# Reshaping a nanobody against a Bacteroidota RNA-binding protein

The target is an RNA-binding protein from Bacteroidota, or possibly one domain of it: MLPLLKQDVLKNSNEQTLKEAINELLKSYKLENGVNNSRLIKSWDDVTGDMISKHTEQIFIKKTTLYVKLDSPALKHELSFARSKLIKLLNKSVNRNIIEEIVFL

The starting binder is a nanobody of 123 residues: QVQLQESGGGLVQAGGSLRLTCALSERNLNGYVLGWFRQPPGKEREFVASLAWRSGSTHYTDSVKGRFTISRDNAENTLYLQMNSLKTEDTAVYYCAAFRGHLDVALGKALYWGQGTQVTVSS

This is the structural model for those sequences.
């Protein structure tokens, strides 16, 4: 598993007490999102099953899009027809609406 | 080839509890998602709950959340459905089934089905 780190919302060379408090809050929010993204990605195996997950070469989240690279054009084609159900099941596995789209690479 | 045998059905009063058992013939279930489905009288078979054998991850239909618990016993190759706070609407024939993954459960694409066990909830 390779969690995706969201871009730092603040690039900041000057720190003040208020800016430090804001940075701490954003850091906590980014860590929580990273954990949920990782949980969603781990659920891919259970949602698609061993046969499909064994053919998954790359999987990651950017913003609200899940990117999946499969080494089988036939599986890519099959899963593209189930995109909306995949989104629903993956989000349900973490009880959050993390992804809105799936892109098959 | 997986064979599935349900048991534990019966007559129970509303508010009561019942535990369904599904015995599976396959020694290695780690590649499967197991599910419980039910067919109420005069209605189509509908999803109840599913469990991925390897990870233990579960899904439930909304009407049973908080009342039913799907679980497994790895040593006995057995799937369970603990049904609490039963309602007359839960009356149905209950089936266990094996799937490739939770997606196939949602699509209704089972690899294998059991024969079913009757659950009747009286008021």
């Amino acid at each position: 598993m390779l969690p995706l780190l969201k871009q730092d919302v603040l690039k900041n060379s000057n720190e003040q007490t208020l800016k430090e408090a804001i940075n701490e809050l954003l850091k906590s929010y980014k860590l929580e999102n990273g954990v949920n993204n990782s949980r969603l990605i781990k659920s891919w195996d259970d949602v698609t099953g061993d046969m499909i997950s064994k053919h998954t070469e790359q999987i990651f989240i950017k913003k609200t899009t899940l990117y999946v690279k499969l080494d089988s054009p036939a599986l890519k084609h099959e899963l593209s027809f189930a995109r909306s159900k995949l989104i629903k099941l993956l989000n349900k596995s973490v009880n959050r609406n993390i992804i809105e789209e799936i892109v098959f690479l | 080839q997986v064979q599935l045998q349900e048991s534990g059905g019966g007559l129970v009063q509303a508010g009561g509890s019942l535990r369904l058992t599904c015995a599976l013939s396959e020694r290695n279930l780690n590649g499967y998602v197991l599910g419980w489905f039910r067919q109420p009288p005069g209605k189509e078979r509908e999803f109840v709950a599913s469990l991925a054998w390897r990870s233990g991850s579960t899904h439930y239909t909304d009407s049973v959340k908080g009342r039913f618990t799907i679980s497994r016993d790895n040593a006995e190759n057995t799937l369970y459905l603990q049904m609490n706070s039963l309602k007359t609407e839960d009356t149905a024939v209950y089936y266990c089934a094996a799937f490739r993954g939770h997606l196939d459960v949602a699509l209704g694409k089972a690899l294998y089905w059991g024969q079913g066990t009757q659950v009747t909830v009286s008021s």

The site is largely helical, with an acidic stretch from Asp46 to Asp50 and a patch that includes Lys85, Leu89 and Lys92. The nanobody approaches mainly through its CDR2 and CDR3 loops. Numbering runs sequentially along each chain, without an antibody scheme, and every substitution is in the binder. All structures and binding effects here are computed, and none has been tested experimentally.

## Around the target's acidic stretch

What happens when CDR3 changes glycine 101 to serine? The mutant is a better predicted binder and becomes the running best. Glycine only grazes target residues 46 to 49, whereas serine rests against Thr48. Filling that small gap may outweigh the loss of two contacts that binder His102 and Leu103 made with target Val47.

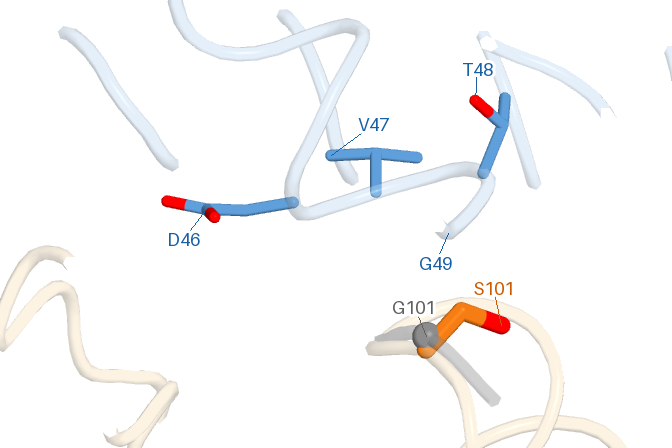
Glycine 101 to serine beside target Asp46, Val47, Thr48 and Gly49, with the old side chain gray, the new one orange and the target blue. The close-ups each come from a single predicted structure, whose polar contacts are dashed; the text follows the consensus of the predictions, so the two can differ.

How does glycine 31 to tryptophan fare in CDR1? Predicted affinity decreases sharply. Glycine hardly reaches target Asp50, while tryptophan lies against Asp50, Met51 and Lys54. The added contacts do not explain the drop, though a bulky ring may be costly beside charged groups.

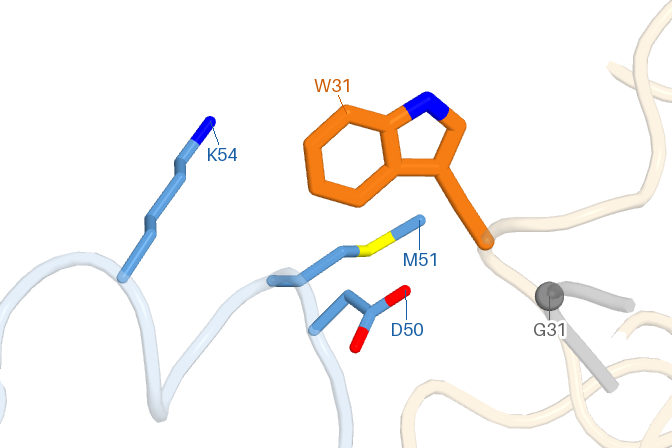
Glycine 31 to tryptophan, with target Asp50, Met51 and Lys54.

What about serine 57 to isoleucine in CDR2? The calculation disfavors it. Serine hydrogen-bonds to target Asp46, and isoleucine, which has no hydroxyl, leans on target Ser93 instead. In this setting, the new packing seems not to repay the lost bond.

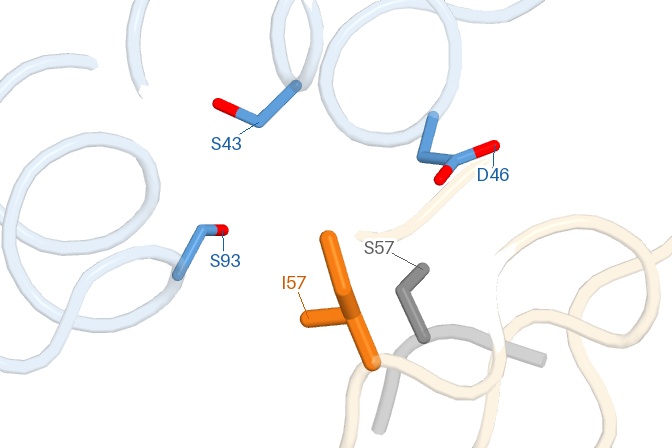
Serine 57 to isoleucine, with target Ser43, Asp46 and Ser93.

What comes of pairing serine 55 to asparagine in CDR2 with lysine 109 to leucine in CDR3? This mutant is a poorer predicted binder. Ser55 hydrogen-bonded to target Asp46 and Lys109 formed a salt bridge with target Glu78, but neither replacement keeps a steady contact. Binder Arg54 also loses its bridge to target Asp50. The damage cannot be assigned to either substitution alone.

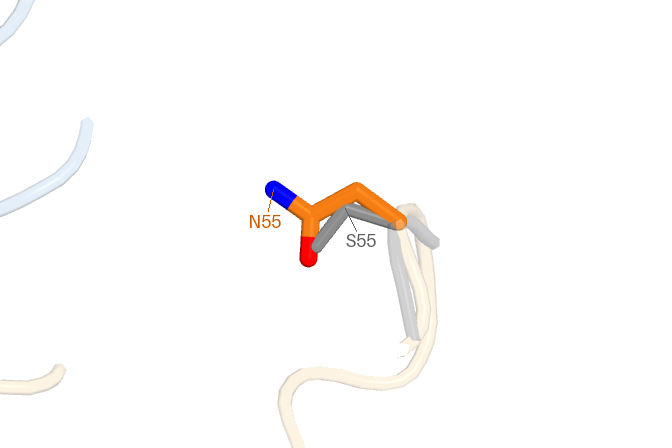
Serine 55 to asparagine, with the old binder overlaid on the new pose and no target residue near enough to draw.

## CDR3 and its neighboring loops

What does histidine 102 to phenylalanine do in CDR3? Predicted affinity increases greatly, and this mutant is the new running best. Phenylalanine keeps histidine's backbone hydrogen bond to target Asp46 and its packing against Asp46 and Val47, and it also reaches Leu89. A nonpolar ring plausibly suits the valine and leucine better than polar histidine does. Meanwhile, binder Ser57 loses its hydrogen bond to Asp46.

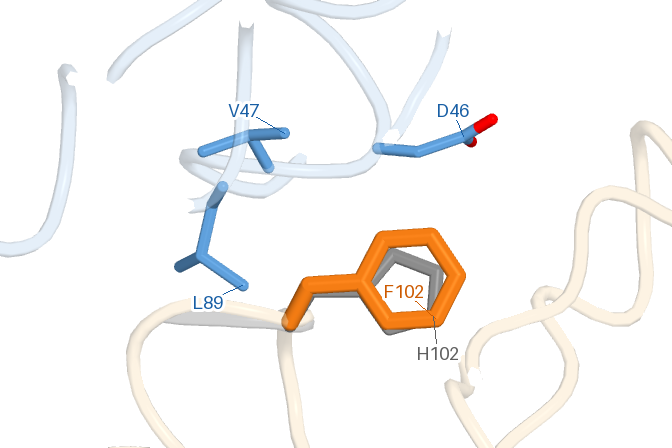
Histidine 102 to phenylalanine, with target Asp46, Val47 and Leu89.

How does CDR2 respond to arginine 54 to valine? The result is a poorer predicted binder. Arginine forms a salt bridge with target Asp50, while short, uncharged valine finds no lasting partner. This acidic surface appears to reward a long, positive side chain.

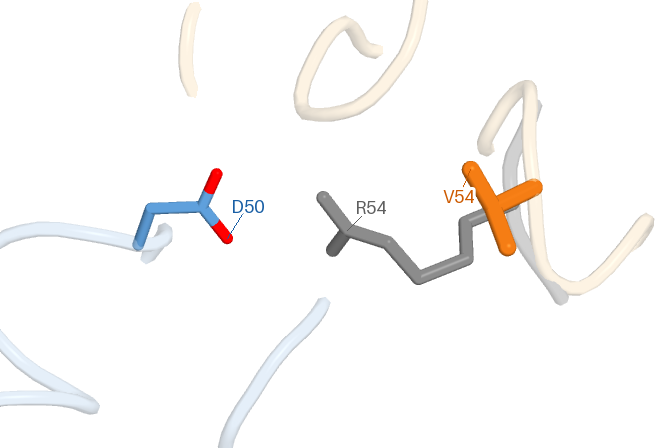
Arginine 54 to valine, with target Asp50.

What if asparagine 30 to serine in CDR1 comes with serine 57 to isoleucine? The calculation favors the pair, and both join the running best. Position 30 has no steady target contact before or after. Ser57 by now only brushes target Asp46, while isoleucine packs against target Ser43 and Ser93. Binder Arg54 gains a salt bridge to Asp46, His59 a hydrogen bond to Ser93, and Ala106 a contact with Leu89.

Isoleucine may fare differently this time because there is no longer a serine hydrogen bond to sacrifice. A contribution from Ser30 cannot be excluded, however.

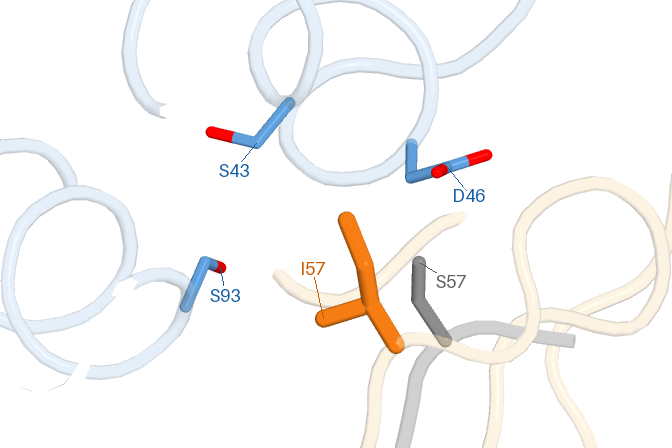
Serine 57 to isoleucine, with target Ser43, Asp46 and Ser93.

And glycine 31 to methionine alongside arginine 54 to phenylalanine? Predicted affinity decreases. Methionine settles against target Asp50, which glycine scarcely met, but phenylalanine gives up arginine's bridges to Asp46 and Asp50 and gains nothing steady. Both positions have already resisted nonpolar replacements, so either could be responsible.

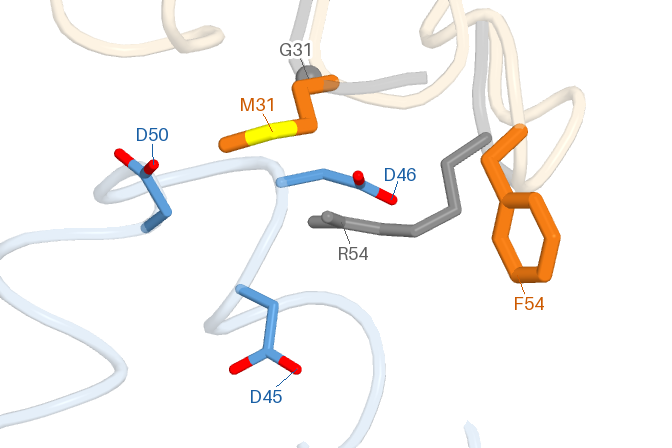
Arginine 54 to phenylalanine and glycine 31 to methionine, with target Asp45, Asp46 and Asp50.

## Facing target Val47, Thr48 and Leu89

What does one hydroxyl do, in phenylalanine 102 to tyrosine? It makes a much poorer predicted binder. The contacts with target Asp46 and Val47 survive, but the ring no longer packs against Leu89. Binder His59 also loses Leu89, along with its hydrogen bond to target Ser93. The polar tip probably fits badly in this snug, nonpolar spot.

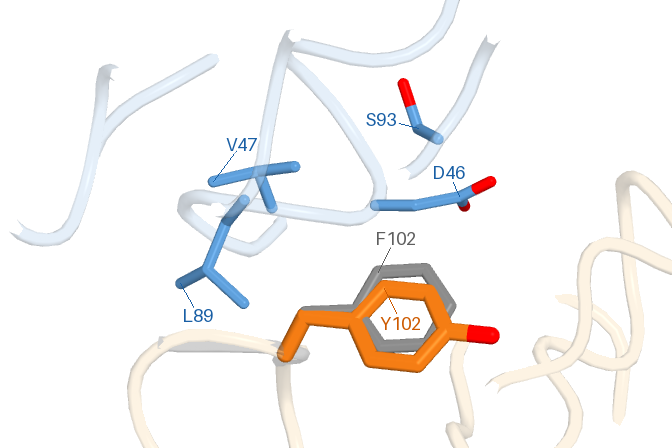
Phenylalanine 102 to tyrosine, with target Asp46, Val47, Leu89 and Ser93.

How do serine 101 to lysine and phenylalanine 102 to leucine work together? They are strongly disfavored by the calculation. Lysine keeps serine's contact with target Thr48 and adds Gly49. Leucine retains the backbone bond and touches target Val47 and Leu89, but stops packing against Asp46. Crowding at 101 or underfilling at 102 could be at fault, and this mutant cannot separate them.

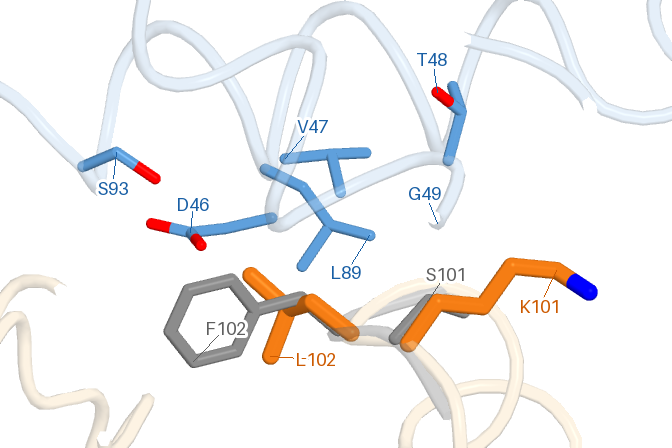
Phenylalanine 102 to leucine and serine 101 to lysine, with target residues 46 to 49, Leu89 and Ser93.

What about serine 101 to valine on its own? Predicted affinity decreases steeply. Serine sat against target Thr48, but the valine mutant cannot be docked reliably, so its contacts are unknown. Given the earlier results, the space may suit only a small side chain, perhaps a polar one.

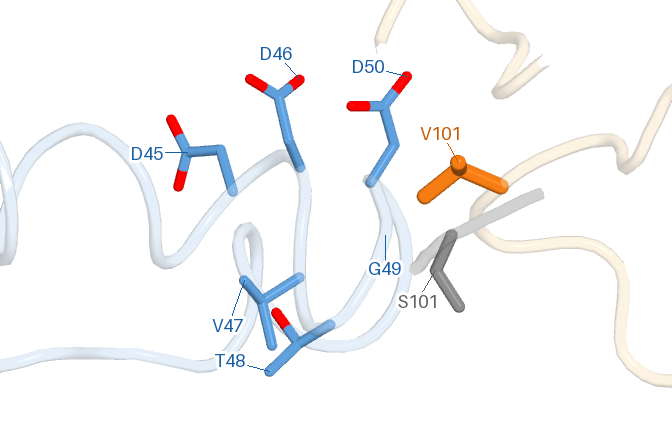
Serine 101 to valine, overlaid on the earlier design's pose, with target residues Asp45 to Asp50.

Where does phenylalanine 102 to tryptophan lead? It too gives a far poorer predicted binder. Tryptophan adds a backbone hydrogen bond to target Val47, but trades Leu89 for Ser93. Binder Ile57 loses both its packing partners, and His59 loses Leu89. The larger ring seems to unseat its CDR2 neighbors.

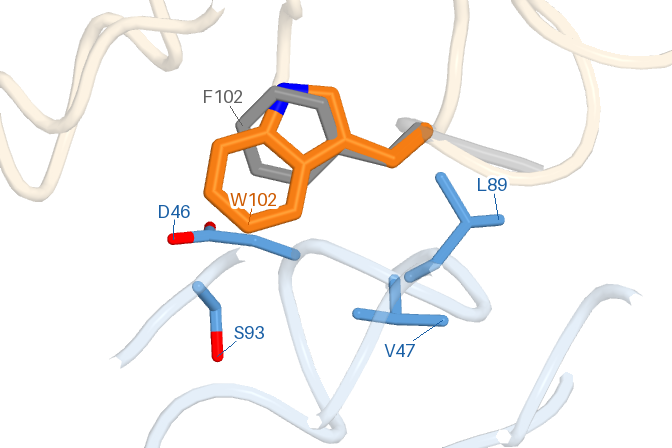
Phenylalanine 102 to tryptophan, with target Asp46, Val47, Leu89 and Ser93.

What follows from histidine 59 to tryptophan in CDR2 plus phenylalanine 102 to arginine? The calculation disfavors the combination. Histidine packed against target Leu89 and Lys92 and hydrogen-bonded to Ser93. Tryptophan instead touches Val47, Lys92 and Ser93 and bonds to the Leu89 backbone. Arginine keeps phenylalanine's contacts except the packing on Asp46. Placing a charge between Val47 and Leu89 may be costly, though neither substitution is isolated.

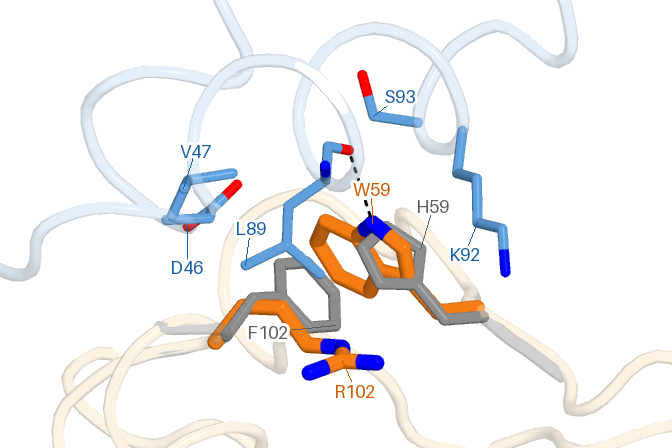
Histidine 59 to tryptophan and phenylalanine 102 to arginine, with target Asp46, Val47, Leu89, Lys92 and Ser93.

## Elsewhere along CDR3 and CDR2

Does arginine 100 to lysine matter in CDR3? Predicted affinity is essentially unchanged, and the running best keeps arginine. Both side chains are positive and only skim target Gly49, so the swap alters little at the interface.

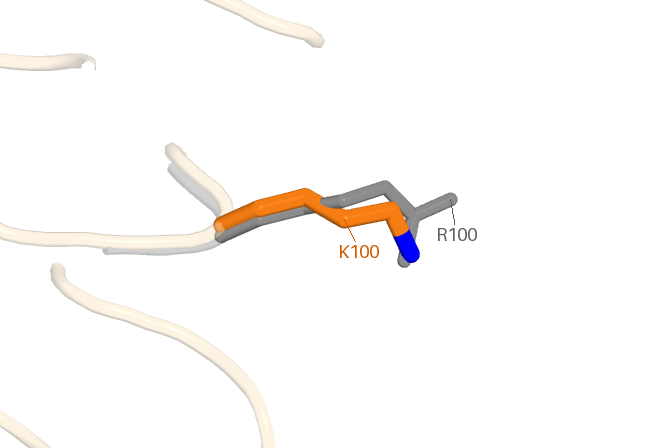
Arginine 100 to lysine, with no target residue near enough to draw.

How about arginine 100 to glutamine with alanine 106 to proline? This mutant is a poorer predicted binder. Glutamine, like arginine, just grazes target Gly49. Alanine packed against target Lys85 and Leu89, whereas proline holds neither. Its rigid ring may reshape the loop, but the lost charge at 100 could also contribute.

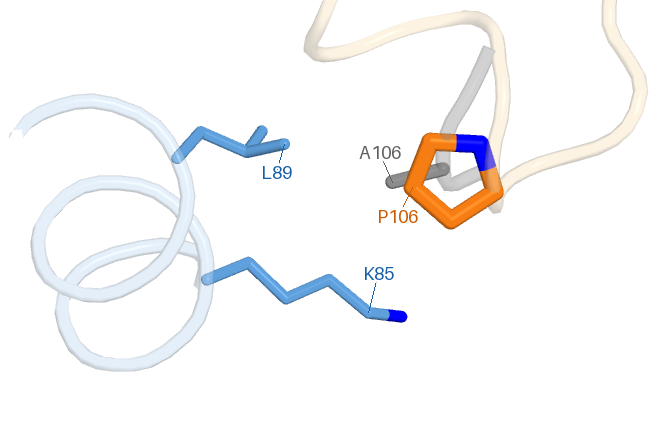
Alanine 106 to proline, with target Lys85 and Leu89.

What is the effect of serine 55 to glutamine? Predicted affinity decreases markedly. Serine's hydrogen bond to target Asp46 gives way to a glancing touch. Binder Ala52 and Arg54 also lose their contacts with Asp46, and Ile57 slips off target Ser43. As the asparagine mutant also suggested, a larger amide seems unable to stand in for the compact hydroxyl.

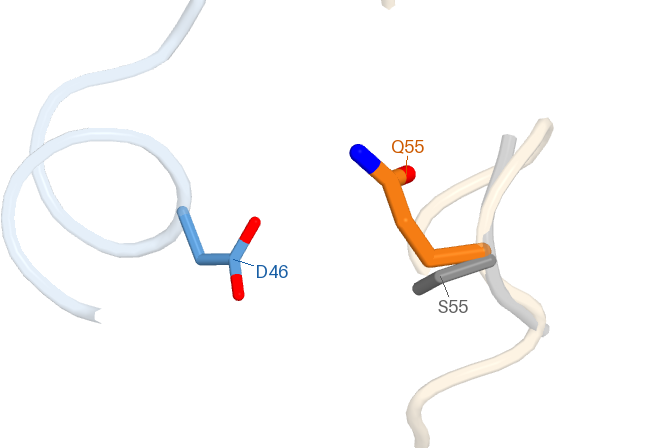
Serine 55 to glutamine near target Asp46, with the old binder overlaid on the new pose.

## What this target wants from a binder

The overall best design carries Ser30, Ile57, Ser101 and Phe102. It is a far better predicted binder than the starting nanobody, with a confidently modeled interface: QVQLQESGGGLVQAGGSLRLTCALSERNLSGYVLGWFRQPPGKEREFVASLAWRSGITHYTDSVKGRFTISRDNAENTLYLQMNSLKTEDTAVYYCAAFRSFLDVALGKALYWGQGTQVTVSS

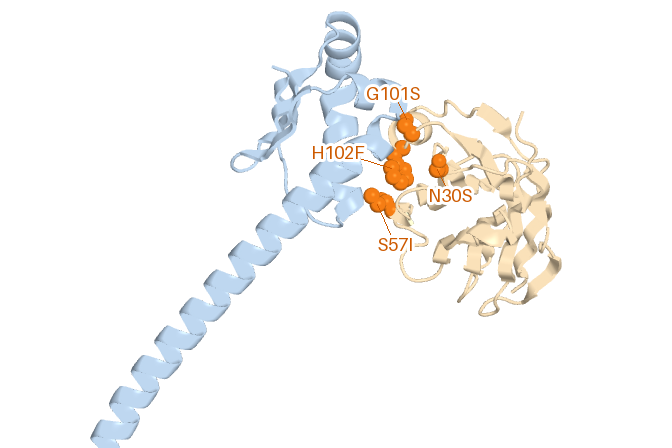
The whole final complex, with the target pale blue, the binder pale orange and the side chains that differ from the start as orange spheres.

On the acidic stretch, the predictions favor a positive arginine at binder position 54 to bridge target Asp46 and Asp50, a serine at 55 to hydrogen-bond to Asp46, and a small serine at 101 against Thr48.

Between target Val47 and Leu89, they favor phenylalanine at binder position 102, a nonpolar ring of just the right size. Binder Leu103, Ala106 and Leu107 extend the packing along the helix bearing Lys85, while His59 and Tyr60 engage Lys92, although none of these is tested alone. Isoleucine at 57 is favored only in the company of Phe102 and Ser30, and position 100 accepts arginine or lysine.

The calculations argue against bulk at 31, removing the charge at 54, amides at 55, branched or long side chains at 101, and a hydroxyl or larger ring at 102. They favor a close fit that preserves the neighboring contacts over simply touching more of the target.